Target, bacterial pyridoxine 5'-phosphate synthase: MLSGTGKSVRKVTTEGGLDVAGQRDKMRDACKRLADAGIQVSLFIDADEEQIKAAAEVGAPFIEIHTGCYADAKTDAEQAQELARIAKAATFAASLGLKVNAGHGLTYHNVKAIAAIPEMHELNIGHAIIGRAVMTGLKDAVAEMKRLMLEARG

Starting nanobody (both chains are numbered sequentially): EVQLVESGGGVVQPGGSLRLSCAASGFTFSKRFMSWVRQAPGKGPEWVSWINPSGSYSFYADSVKGRFTISRDNSKNTLYLQMNSLRPEDTALYYCATDRGFTNEILSSSQGTLVTVSS

Structure prediction before any mutation:
């Protein structure tokens, strides 16, 4: 799902988000080049204070918070703890002027709580939509996810 | 210094209600996520609920969902837990807590407030 009025650029990873804090100069140069080309950058990072600060510092307009730990939680207590981390990260990022997206592992069963986070701008849930579309058709899959997100935001 | 003072505990029969309060000082309450945690006799701590700074978003343990309501009044620096339909298994020492951003540094009262649900 594209964000805002421009293209977003992300690095897809199966193991976690980008290490922006460890490569600030490289990321700053990349964000500037993309911004000069009219592209709105969204950096894919973990729910981590240092990475979020670095994302703001390098001039990215958006972040995408990695929701994998939340999606993979094995117990209610673990899930609640991971959700709190994501909600805190979203609030913090918004306070730095970042627009906040989230994604990775979100499904029709777990997306509602993430969508309800007030600072959340967009969710990356394409995998879940495509999986449901195999069983129900793409129009119905997109419509149901849209309904869940609207219901969560209230 | 950060201070959290819980109150409102007591003895109540099953099916009853109690409202816990947590008075906060020493930090900017309106900018902090707040939580309720409980500890039953002989057991480890159990997370109950948390609420975001504005009070617009909250989350509950499945064991209390639909029965307990977390809320806050930022003008009074006070966190609340409304507990309805209380059960014997809700008997515990209840603490309010906060942390510093998302660094897992938990600050809570050393005393808590005791809730006993018994017939």
């Amino acid at each position: 799902m594209l964000s805002g009025t421009g293209k977003s650029v992300r690095k897809v990873t199966t193991e976690g988000g980008l290490d922006v804090a460890g490569q600030r100069d490289k990321m700053r140069d990349a964000c500037k080049r993309l911004a000069d080309a009219g592209i709105q950058v969204s950096l894919f990072i973990d729910a981590d204070e240092e990475q979020i600060k670095a994302a703001a510092e390098v001039g990215a307009p958006f972040i995408e918070i990695h929701t994998g730990c939340y999606a993979d939680a094995k117990t209610d207590a673990e899930q609640a703890q991971e959700l709190a981390r994501i909600a805190k990260a979203a609030t913090f990022a918004a306070s730095l002027g970042l627009k906040v997206n989230a994604g990775h592992g979100l499904t029709y069963h777990n997306v509602k709580a993430i969508a309800a986070i007030p600072e959340m701008h967009e969710l990356n849930i394409g995998h879940a939509i495509i999986g449901r579309a195999v069983m129900t058709g793409l129009k119905d899959a997109v419509a149901e996810m849209k309904r869940l997100m609207l219901e969560a935001r209230g | 210094e950060v201070q959290l003072v819980e109150s409102g505990g007591g003895v109540v029969q099953p099916g009853g209600s109690l409202r816990l309060s947590c008075a906060a000082s020493g930090f900017t309450f309106s900018k902090r996520f707040m939580s309720w945690v409980r500890q039953a006799p002989g057991k480890g701590p159990e997370w109950v609920s948390w609420i975001n700074p504005s009070g617009s978003y909250s989350f509950y343990a499945d064991s209390v969902k639909g029965r307990f309501t977390i809320s806050r009044d930022n003008s009074k620096n006070t966190l609340y837990l409304q507990m309805n339909s209380l059960r014997p298994e809700d008997t515990a020492l209840y603490y309010c807590a906060t942390d510093r951003g998302f660094t897992n540094e938990i600050l809570s009262s050393s005393q808590g407030t005791l809730v006993t649900v018994s017939s």

All structures and outcomes here are computed predictions about the binding interface, not measurements.

## Variant 1

The binder's Tyr57 rests against target Ala87, Ala116, Ile117 and Pro118 and hydrogen-bonds to the Ala113 backbone, while binder Asn52 and Ser56 graze Pro118. What happens with N52F, S56Y and Y57A?

Prediction: The combination is expected to hurt greatly, and no reliable binding arrangement emerges. Removing the tyrosine's ring and hydroxyl is a plausible cause, though the two bulkier replacements could also interfere.

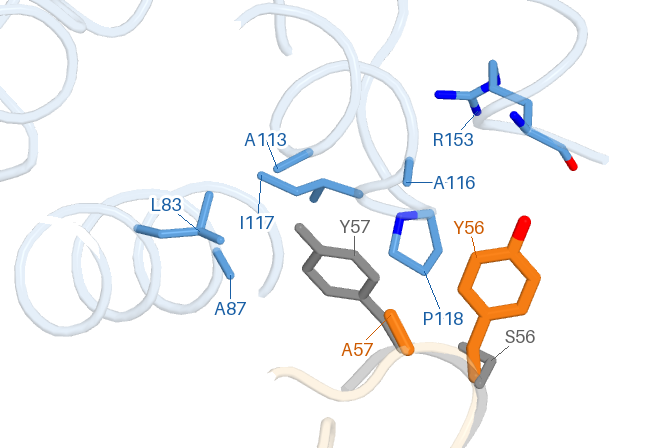
S56Y and Y57A overlaid on the earlier pose, with old side chains gray, new ones orange, and target residues, including Ala113 and Pro118, blue. The close-ups each come from a single predicted structure, whose polar contacts are dashed; the description keeps to bonds found in a majority of the models.

## Variant 2

Binder Phe102 contacts target Asp48, Glu49, Ile52, Lys88, Ala89 and Phe92. Binder Ser56 and Gly101 only brush target Pro118 and Lys88, respectively. How do S56T, G101V and F102L fare?

Prediction: They are expected to hurt badly, leaving the nanobody's placement uncertain, so the starting design remains the current lead. Leucine may fit poorly, or valine may restrict a loop that needs glycine's flexibility.

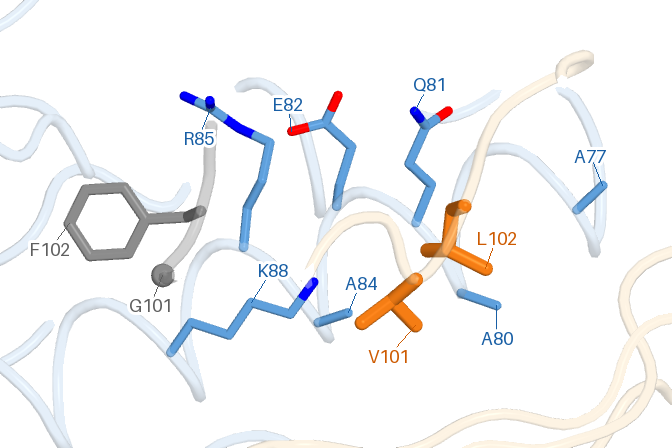
F102L and G101V overlaid on the earlier pose, near target Gln81, Ala84 and Lys88.

## Variant 3

Binder Phe33 lies against target Ala87, Lys88 and Thr91, while binder Tyr57 and Phe102 make the contacts just described. What follows from F33W, Y57F and F102Q?

Prediction: This set is expected to help greatly and becomes the current lead. The nanobody shifts, and its Trp33 and Gln102 hydrogen-bond to target Thr91 and Glu49, respectively. Binder Pro53 now meets Thr91 too. These gains may outweigh reduced packing at position 102 and the lost bond to target Ala113, but no single mutation can be credited.

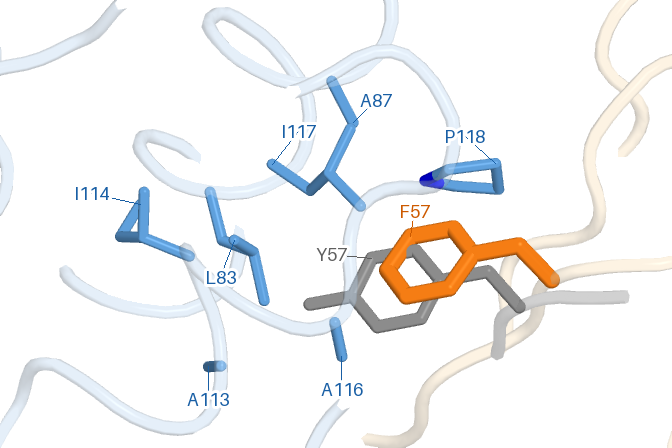
Y57F beside target Ala113, Ala116, Ile117 and Pro118.

## Variant 4

Binder Trp33 bonds to target Thr91, and binder Gln102 bonds to target Glu49, which binder Asn104 skims. What do W33Q, Q102W and N104M do?

Prediction: Together they are expected to hurt severely, yielding no dependable complex. Glutamine can donate a hydrogen bond but probably cannot replace tryptophan's broad face, and position 102 may become crowded.

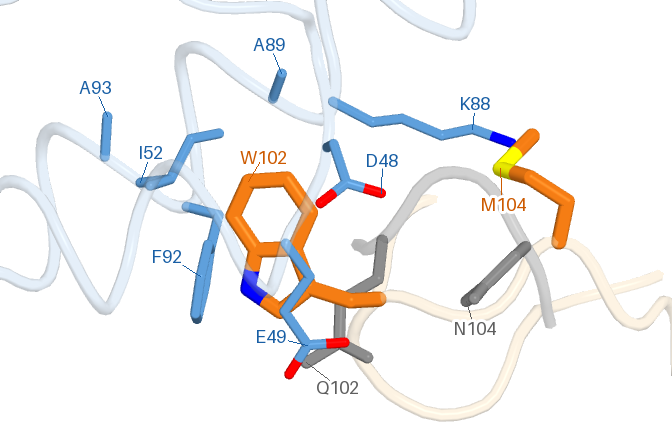
Q102W and N104M overlaid on the earlier pose, near target Glu49, Lys88 and Phe92.

## Variant 5

Binder Trp50 covers Ala80, Gln81 and Ala84 on a target helix. What does exchanging one aromatic for another, W50Y, do?

Prediction: Even alone, this mutation is expected to hurt greatly, and the binder has no convincing placement. Small alanines leave a fairly flat helix surface, which tryptophan's double ring probably covers better.

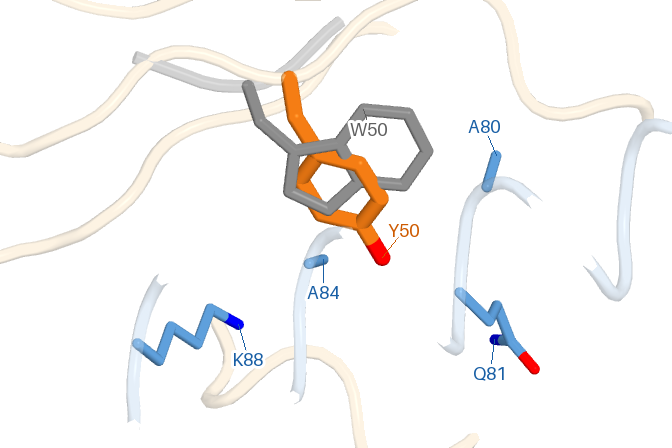
W50Y beside target Ala80, Gln81 and Ala84.

## Variant 6

Alongside Trp50, binder Phe59 touches target Leu83 and Ala84, while binder Ile106 makes no lasting contact. How does the design respond to W50M, F59M and I106E?

Prediction: The mutations are expected to hurt considerably, with no trustworthy pose. Flexible methionines may cover the helix less well than rings, although the added charge could also matter.

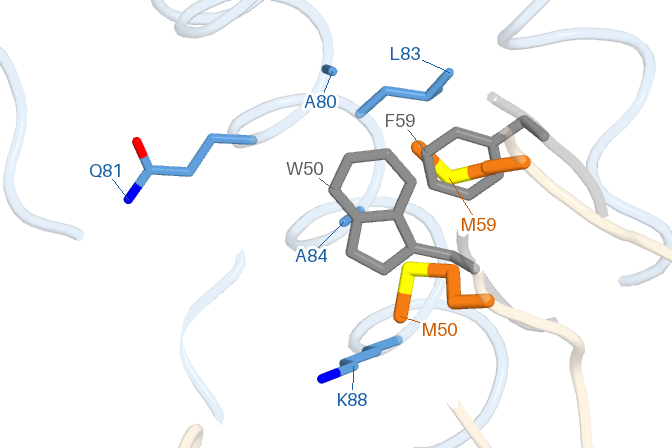
F59M and W50M near target Ala80, Leu83 and Ala84.

## Variant 7

Binder Trp50 sits over target Ala80, Gln81 and Ala84, binder Pro53 meets target Thr91, and binder Asn104 grazes target Glu49. What about W50F, P53Q and N104Y?

Prediction: This variant is expected to hurt substantially. The nanobody moves, and its Phe50 contacts target Ala80, Leu83 and Ala84, but the other new residues find no steady partner. Binder Trp33 loses its bond to target Thr91, suggesting that mutations can do harm by displacing an unchanged residue.

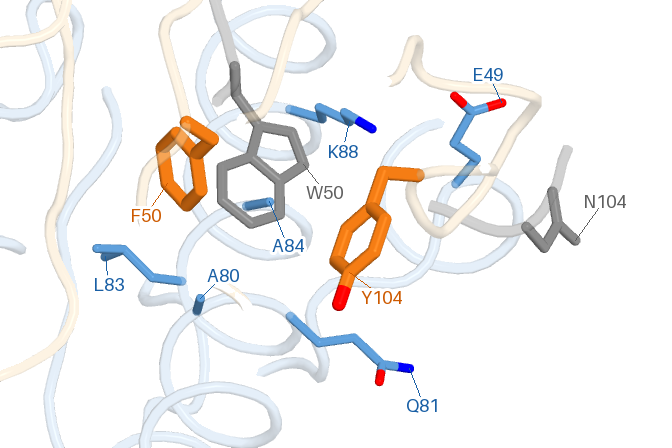
W50F and N104Y with target Glu49, Ala80, Leu83 and Ala84.

## Variant 8

Binder Phe57 leans on target Ala116, Ile117 and Pro118, and binder Phe59 on target Leu83 and Ala84. Where do F57Y and F59I take the design?

Prediction: The pair is expected to help and is carried into the current lead. Binder Tyr57 regains target Ala87 and the hydrogen bond to the Ala113 backbone, while binder Ile59 adds target Ala80. The restored hydroxyl, the branched side chain's fit, or both may be responsible.

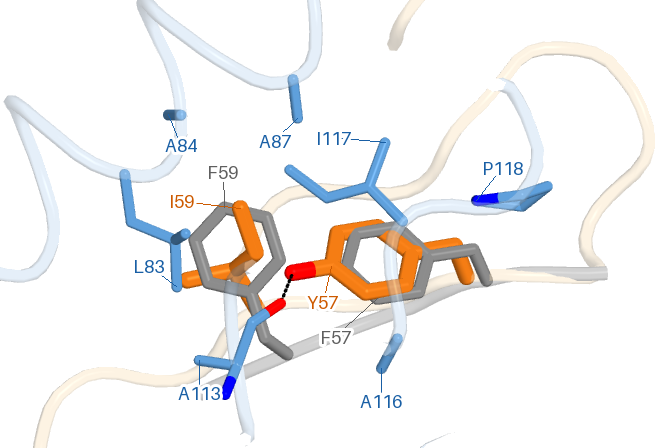
F57Y and F59I near target Leu83, Ala87, Ala113 and Pro118.

## Variant 9

Binder Asp99 forms a salt bridge with target Lys88, and binder Ser56 lightly touches target Pro118. What comes of S56V and D99S?

Prediction: They are expected to hurt sharply, and the complex cannot be modelled with confidence. Neutral serine cannot balance the lysine's charge, a likely cost, though valine may contribute.

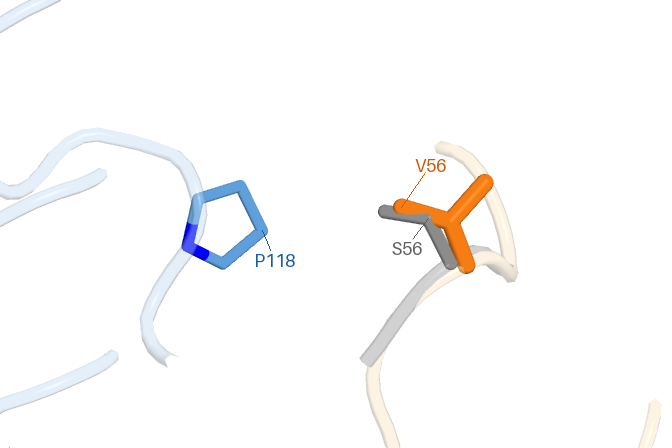
S56V overlaid on the earlier pose, beside target Pro118.

## Variant 10

Binder Trp33 spans target Ala87, Lys88 and Thr91, while binder Gln102 now simply rests against target Glu49. How do W33Y and Q102L compare?

Prediction: Leaving no well-defined pose, these mutations are expected to hurt greatly. Tyrosine may miss tryptophan's hydrogen bond to Thr91, but leucine's share cannot be separated out.

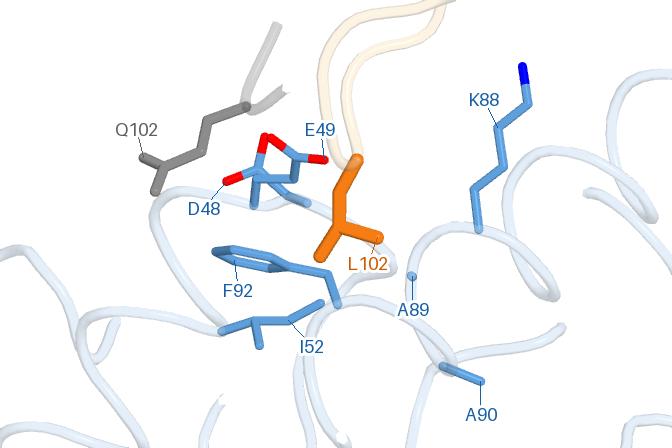
Q102L overlaid on the earlier pose, near target Glu49, Lys88 and Phe92.

## Variant 11

Binder Pro53 contacts target Thr91, and binder Ile59 contacts target Ala80, Leu83 and Ala84. What is the effect of P53T and I59V?

Prediction: The two are expected to hurt badly, making the binder's position unclear. Losing proline may loosen its loop, and the shorter valine may reach the helix less well.

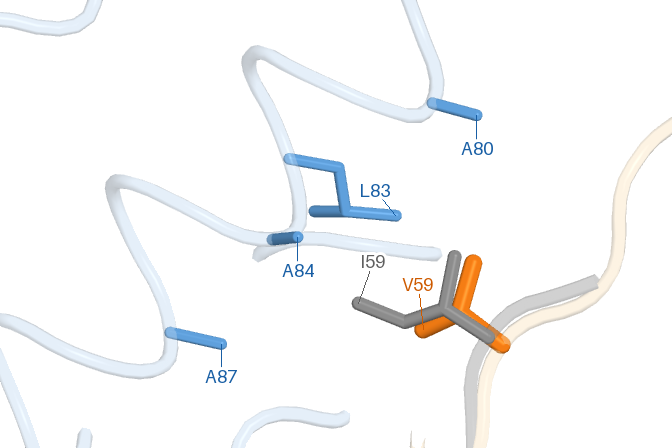
I59V overlaid on the earlier pose, near target Ala80, Leu83 and Ala84.

## Variant 12

Binder Asp99 pairs with target Lys88, and binder Gly101 just reaches target Glu49. What if D99S comes with G101A?

Prediction: This is also expected to hurt severely, without a credible complex. Both D99S variants point to the salt bridge's importance, although neither isolates it.

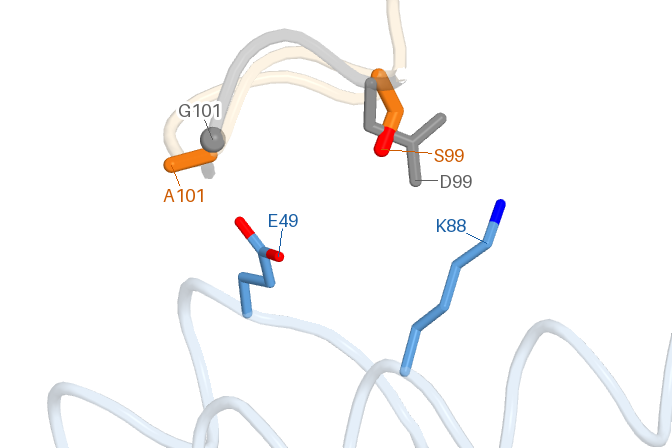
D99S and G101A overlaid on the earlier pose, near target Glu49 and Lys88.

## Variant 13

Binder Gln102 touches only target Glu49. What does the shorter, nonpolar side chain of Q102V do?

Prediction: The mutation is expected to help and joins the current lead. Val102 nestles against target Asp48, Glu49, Lys88, Ala89 and Phe92, and its backbone hydrogen-bonds to Glu49. The binder's Thr103 backbone now bonds to target Lys88, and binder Asn104 to the target Gln81 backbone. Compact valine probably lets the whole loop settle closer.

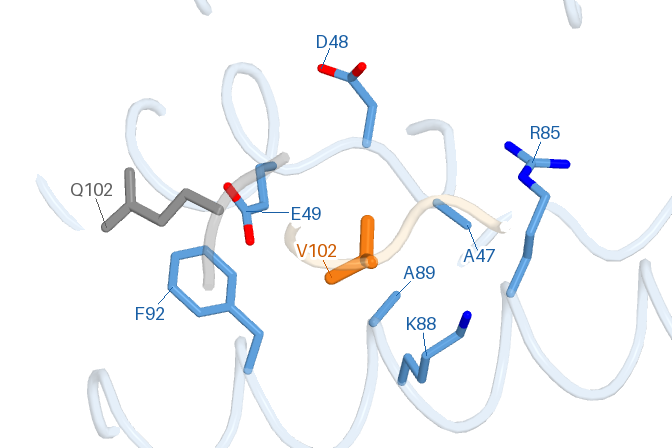
Q102V near target Glu49, Lys88 and Phe92, with the earlier binder overlaid on the variant's pose.

## Variant 14

Binder Trp50 covers the helix around target Ala80, binder Tyr57 bonds to target Ala113, and binder Val102 sits by target Phe92. How do W50E, Y57W and V102W fare?

Prediction: They are expected to hurt greatly, and no reliable arrangement is found. Possible causes include charge against the alanines, loss of the tyrosine hydroxyl and excess bulk at position 102.

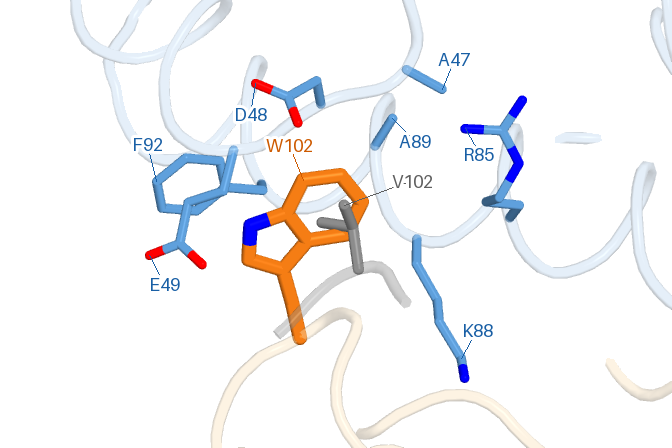
V102W beside target Asp48, Glu49, Lys88 and Phe92.

## Variant 15

Binder Trp33 lies across target Ala87, Lys88 and Thr91, hydrogen-bonding to the threonine. What does W33Y do alone?

Prediction: It is expected to hurt substantially. Tyr33 keeps only Lys88, while binder Pro53 loses target Thr91 and binder Val102 loses target Asp48. Tryptophan's size and ring NH appear to support both its own contacts and others nearby.

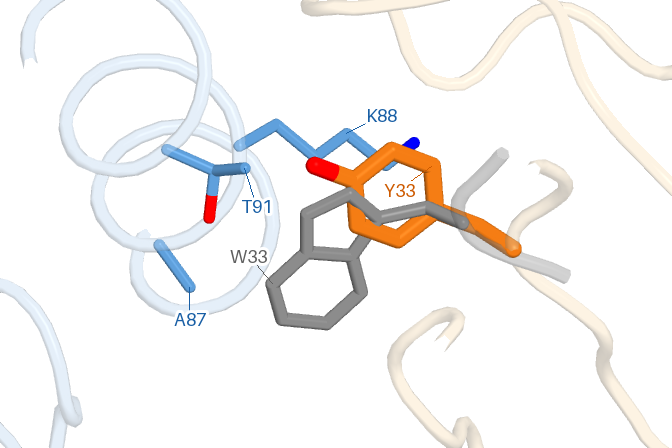
W33Y beside target Ala87, Lys88 and Thr91.

## What the predictions favor

The best design is variant 13, which differs from the start by F33W, F59I and F102V and has a far better predicted interface.

Its sequence: EVQLVESGGGVVQPGGSLRLSCAASGFTFSKRWMSWVRQAPGKGPEWVSWINPSGSYSIYADSVKGRFTISRDNSKNTLYLQMNSLRPEDTALYYCATDRGVTNEILSSSQGTLVTVSS

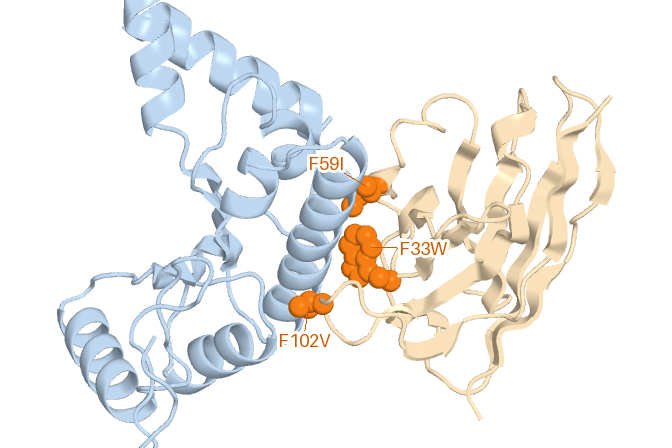
The final complex, with the target pale blue, the binder pale orange and side chains that differ from the start as orange spheres.

Against the target helix from Ala80 to Phe92, the predictions favor tryptophan at binder positions 33 and 50, where even tyrosine is much worse. At binder position 102, compact, nonpolar valine is preferred to glutamine, apparently helping its neighbors form hydrogen bonds.

Evidence from combined mutations is less direct, but it supports the binder's Tyr57 for its ring and hydroxyl, Ile59 for nonpolar packing, Pro53 beside target Thr91, and the binder's negatively charged Asp99 opposite target Lys88. The predictions argue against shrinking either tryptophan, removing that charge or crowding position 102.